Scientist: How does a nanobody grip a site made mostly of loops, where acidic and small polar side chains surround a few aromatic rings? The target is a DUF1540 domain-containing protein from Eubacteriales.

Target sequence: MSNPISCSATSCTYNKVGACYASGIKVDGKSADTTCETTCSTYENKESSSFSNSVQDSTVAQTSSISCAATNCKYNHSGDCNADSIHINMDDASCETFVTK

Starting nanobody: QVQLVESGGGLVQAGGSLRLSCAASGFTFSVWRMEWYRQAPGKEREGVAAIYWDGHGTRYADSVKGRFTISRDNAKNTVYLQMNSLKPEDTAVYYCNVPLNKGPRYYINYWGQGTQVTVSA

Colleague: It has to replace the water around those polar groups with suitable partners. The structures and binding changes here are all predictions, not measurements. Numbering is sequential along each chain, and every mutation is in the binder. Each variant is compared with the parent sequence, the best design so far.

Scientist: What does Y107→R do in CDR3?

Colleague: It is predicted to be tolerated, with no real change, so the parent sequence stays. An aromatic ring gives way to a positive charge, but neither version has a reliable placement on the target, so contacts cannot explain the result.

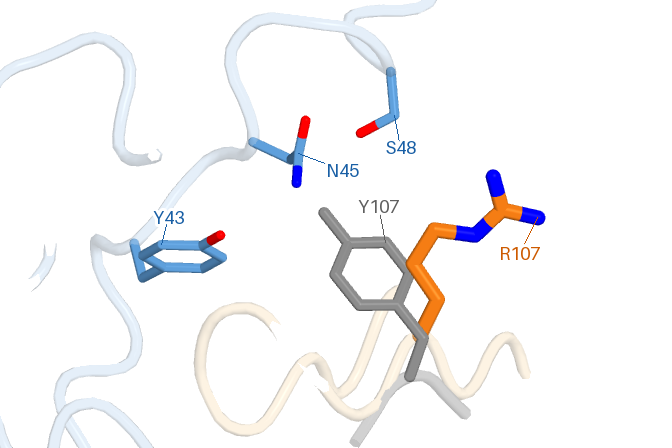
Y107→R near target Y43, N45 and S48, with the old side chain gray, the new one orange and target residues blue. In every panel, a dashed line is a polar contact in that particular model; the text goes by what most predictions agree on, which may be fewer bonds.

Scientist: And V31→T + R105→H?

Colleague: The pair is expected to hurt. It adds a hydroxyl in CDR1 and largely removes a charge in CDR3, with the binding geometry still uncertain.

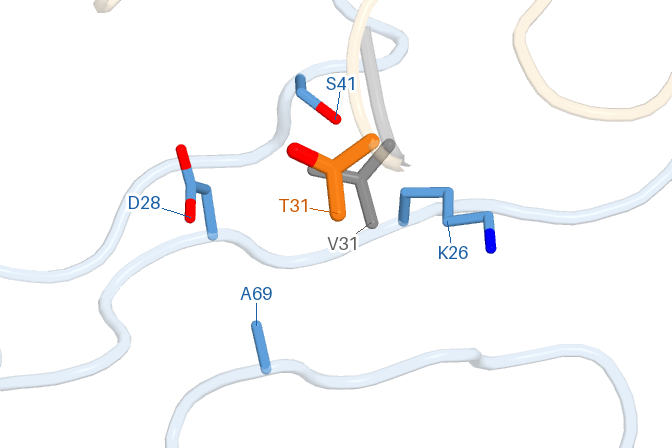
V31→T near target K26, D28, S41 and A69.

Scientist: What about P104→L in CDR3?

Colleague: A predicted loss. Leucine lifts proline's restraint on the backbone, which might loosen the loop, though no dependable contacts support that idea.

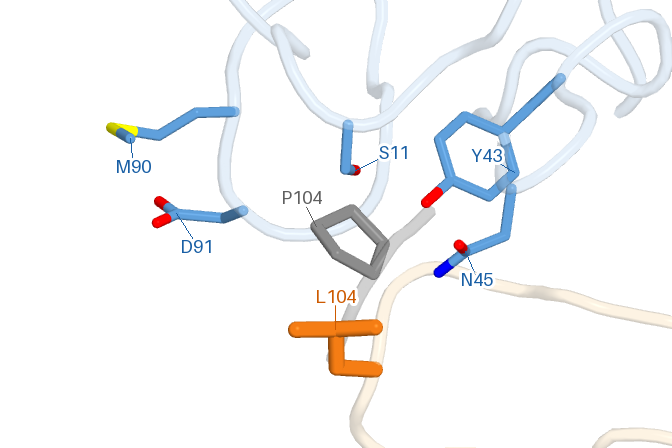
P104→L near target Y43, M90 and D91.

Scientist: How does V31→Q fare?

Colleague: It is predicted to be damaging. A longer, polar amide replaces a compact hydrophobic group, and the nanobody's placement remains unresolved.

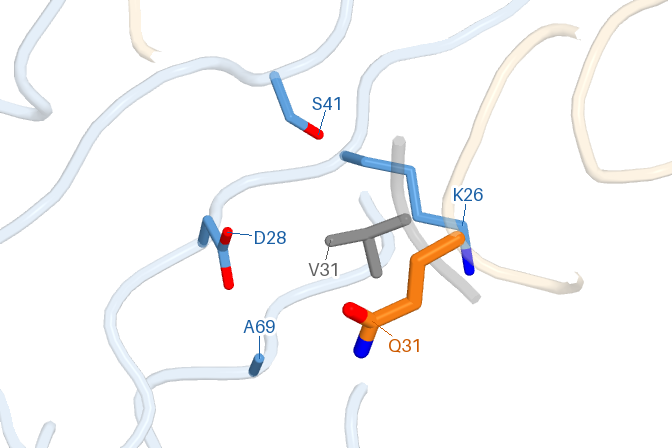
V31→Q with target K26, D28 and S41.

Scientist: And G103→M in CDR3?

Colleague: That is expected to hurt. Methionine puts a long, nonpolar side chain where there was none, without settling the complex.

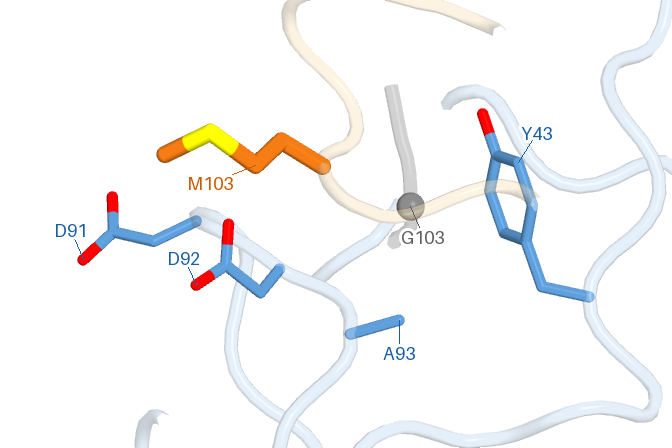
G103→M near target Y43, D91 and D92.

Scientist: What of G103→N?

Colleague: Also a predicted loss, with no trustworthy contacts. Since polar and nonpolar replacements both suffer, glycine's small size or backbone freedom may matter.

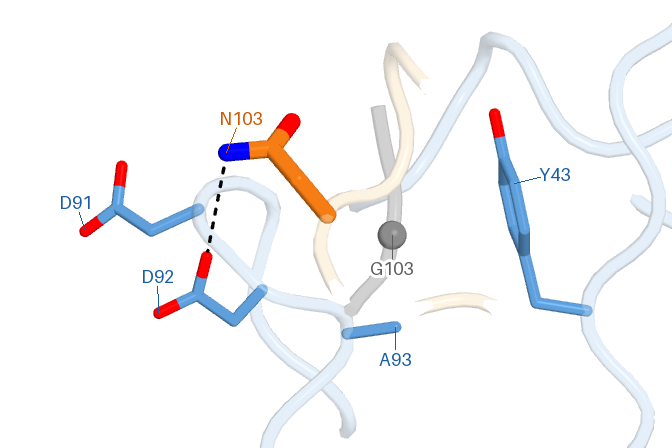
G103→N near target Y43, D91 and D92.

Scientist: Suppose we take N101→R + G103→Y?

Colleague: The combination is predicted to be damaging. CDR3 acquires a charge and a ring, but the geometry stays unclear and their effects cannot be separated.

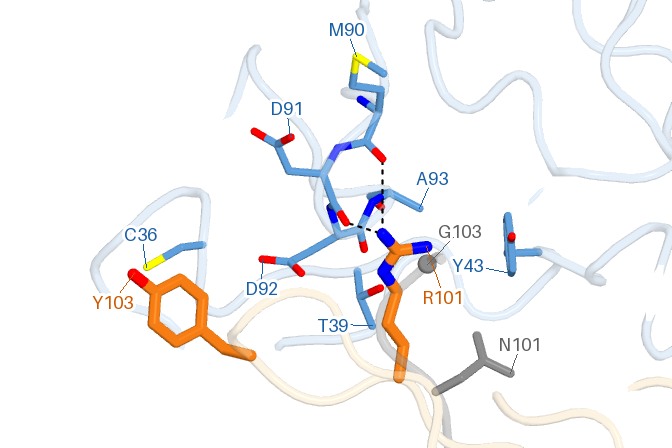
N101→R + G103→Y near target T39, Y43, D91 and D92.

Scientist: What does G47→F do in the framework?

Colleague: It brings a predicted loss. It adds aromatic bulk on the face that would meet a light chain in a conventional antibody, but there is no reliable interface to interpret.

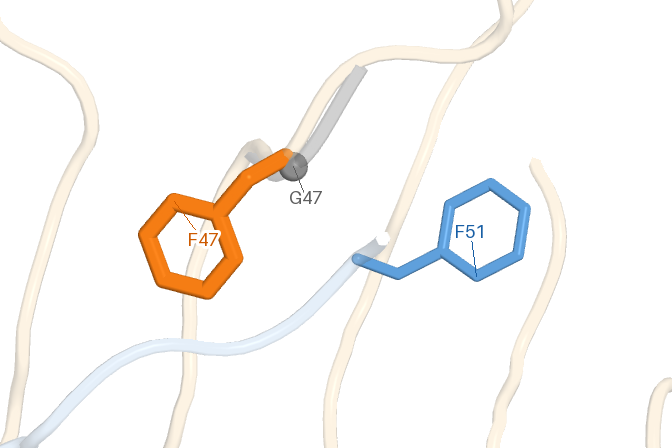
G47→F near target F51, with the old binder overlaid on the new pose.

Scientist: And K102→H + G103→E?

Colleague: Together they are expected to hurt. Making CDR3 more negative could be unhelpful against an acidic site, although the placement is uncertain and losing glycine might suffice.

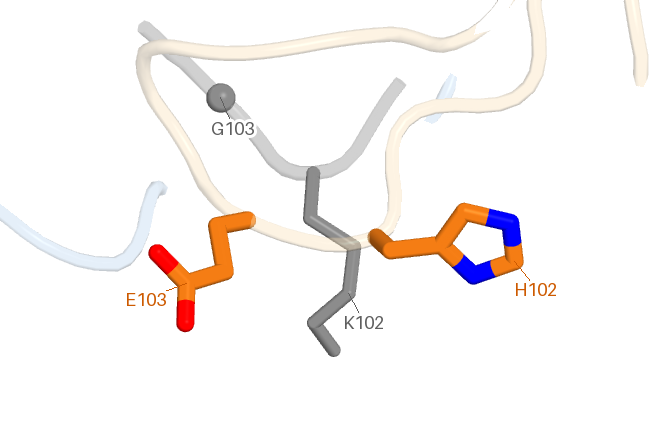
K102→H + G103→E, with the old binder overlaid on the new pose and no target residue close enough to draw.

Scientist: How about W53→L + P104→W?

Colleague: A predicted loss. CDR2 gives up a large ring while CDR3 gains one, and no credible contacts show which matters.

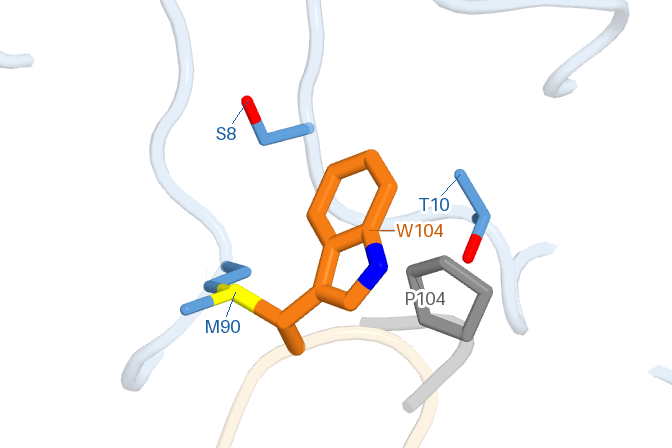
P104→W near target S8, T10 and M90, with the old binder overlaid on the new pose.

Scientist: What happens with T28→I + K102→R?

Colleague: This variant is predicted to be damaging. CDR1 loses a hydroxyl, and CDR3 keeps its charge in a broader group. The complex is too uncertain to supply a reason.

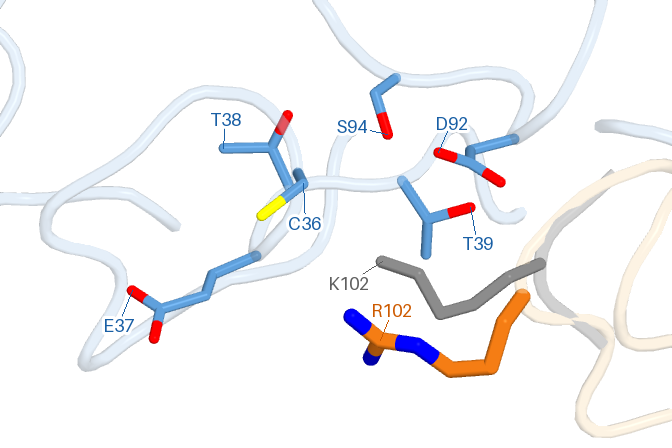
K102→R near target E37, T39 and D92.

Scientist: And P104→Q?

Colleague: It is expected to hurt, again without a clear binding geometry. Glutamine and leucine differ in polarity yet both fall short, suggesting that proline's ring is useful.

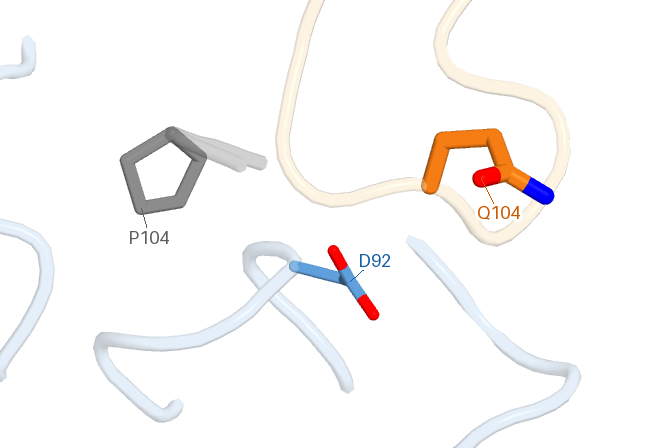
P104→Q near target D92, with the old binder overlaid on the new pose.

Scientist: What about V31→A + I108→Y?

Colleague: A predicted gain, and this becomes the parent sequence. The nanobody now has an interpretable placement. Its A31 rests against target K26 and D28, and its backbone there hydrogen-bonds to target S41. Binder Y108, in CDR3, makes no persistent target contact. A methyl group may fit at position 31 where valine, threonine and glutamine are too large, but the tyrosine could be shaping CDR3, so neither mutation earns the credit alone.

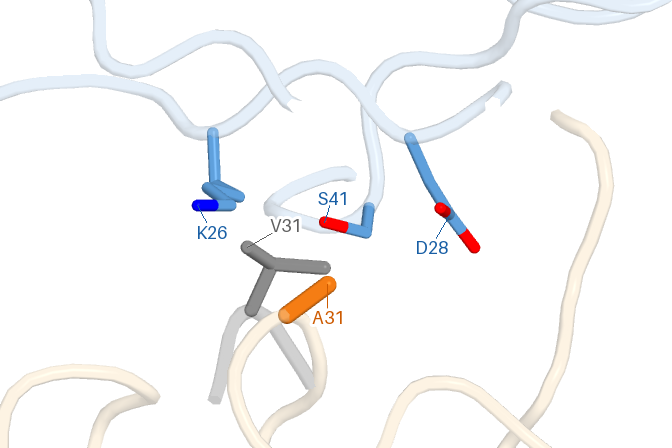
V31→A near target K26, D28 and S41.

Scientist: On that background, what does G103→F do?

Colleague: It is predicted to be damaging and is not kept. The glycine only grazes target T39, Y43, D91, D92 and A93, yet with phenylalanine the placement becomes uncertain again. As with the other replacements here, a side chain may crowd the approach or distort the loop.

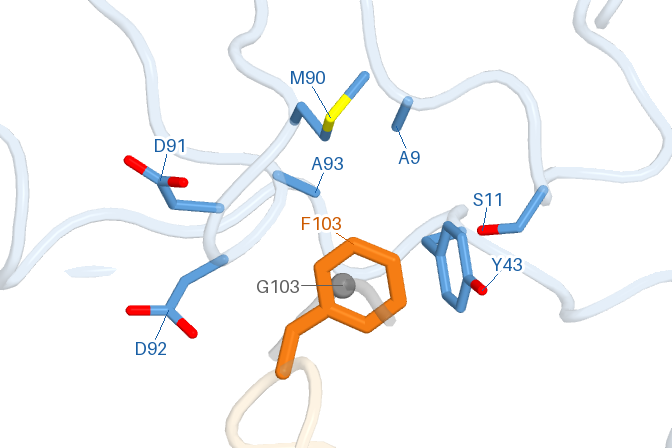
G103→F near target Y43, D91, D92 and A93.

Scientist: And Y52→E in CDR2?

Colleague: That gives a large predicted gain and joins the parent sequence. The tyrosine hydrogen-bonds to the backbone of target G24 and leans on target T42, whereas the glutamate hydrogen-bonds to target Y14. Binder R33 trades its salt bridge with target E44 for hydrogen bonds to the backbone of target T42 and Y43.

There are apparent costs. Binder E52 and E35 both lie near the like charge of target E44, binder T28 loses its hydrogen bond to target D28, and binder K102 leaves target T39. Carboxylate pairs well with a tyrosine hydroxyl, as arginine does with backbone carbonyls, so the new network plausibly outweighs those costs.

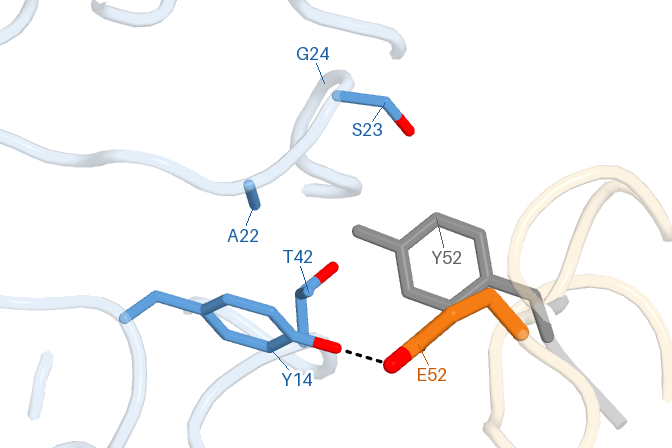
Y52→E near target Y14, G24 and T42.

Scientist: How does E52→S + P104→I fare?

Colleague: It is expected to hurt badly, so the parent sequence stands. The short serine loses the bond to target Y14 and finds no lasting partner. Isoleucine keeps proline's contact with target D91 and adds a backbone hydrogen bond there, but gives up target Y43.

The wider rearrangement also reverses. Binder R33 leaves the target backbone for its salt bridge, binder T28 and K102 recover their contacts, and binder E35 is no longer close to target E44. This hints that the network accompanying binder E52 is worth more than the restored contacts, though losing proline may share the blame.

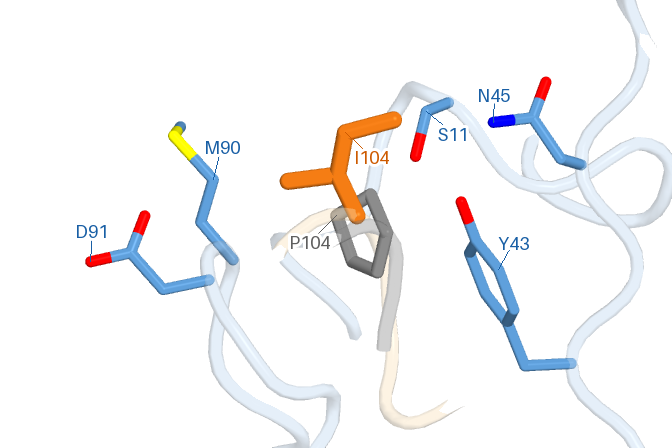
P104→I near target Y43, M90 and D91.

Scientist: And Y107→L?

Colleague: It is predicted to be advantageous and is carried forward. Tyrosine lies against target Y43, E44 and N45, while leucine touches only N45. Nearby, binder P104 gains contact with target M90, and binder R105 exchanges a salt bridge with target D92 for a backbone-to-backbone hydrogen bond with target D91. The smaller side chain may let CDR3 settle better. The longer arginine makes no predicted difference here, though on another background.

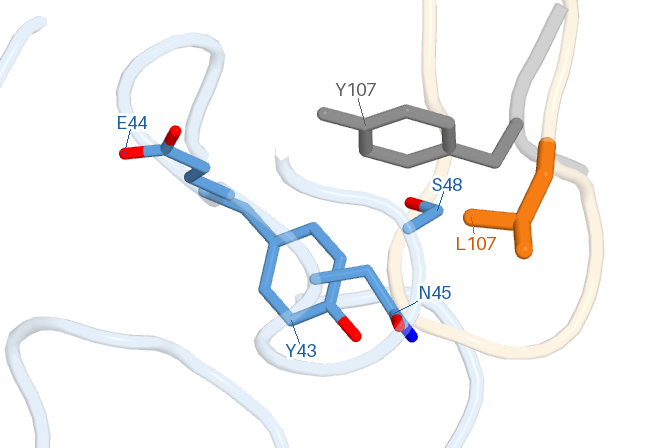
Y107→L near target Y43, E44 and N45.

Scientist: Which design is best overall?

Colleague: The one with V31→A + Y52→E + Y107→L + I108→Y. It shows a large predicted gain over the start, with moderate confidence in the modelled interface.

Final sequence: QVQLVESGGGLVQAGGSLRLSCAASGFTFSAWRMEWYRQAPGKEREGVAAIEWDGHGTRYADSVKGRFTISRDNAKNTVYLQMNSLKPEDTAVYYCNVPLNKGPRYLYNYWGQGTQVTVSA

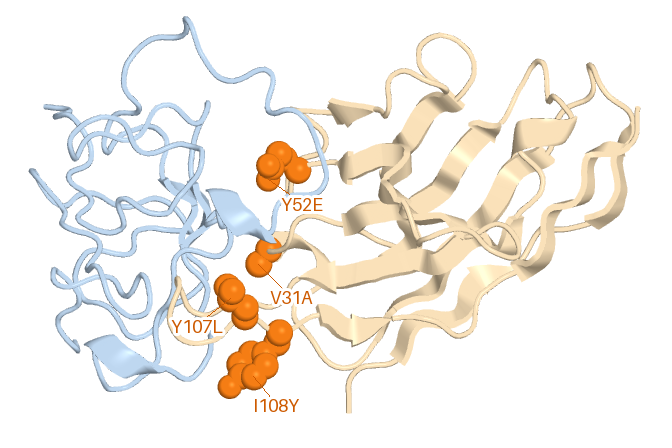
The final complex, with the target pale blue, the binder pale orange and side chains that differ from the start as orange spheres.

Scientist: So what does this target want from a binder?

Colleague: The predictions favor hydrogen bonds to its loop backbones, supported by close packing. In CDR1, that means a small A31, introduced together with binder Y108, then W32 bonding to target D28 and R33 reaching the backbone of target T42 and Y43. In CDR2, they favor glutamate at 52 for target Y14. Binder W53 covers target I25, K26 and S67, binder R59 pairs with target E44, and framework Y37 bonds to target S50, though no variant isolates those roles.

In CDR3, they favor glycine at 103, proline at 104 and leucine at 107, with the loop's backbone bonding to target D91 and D92 and binder R105 forming a salt bridge with target D91. They argue against adding a side chain at 103, replacing proline at 104, or putting a longer polar residue at 31. They also caution against judging by charge alone, since a lost salt bridge can accompany a predicted gain when backbone hydrogen bonds take its place.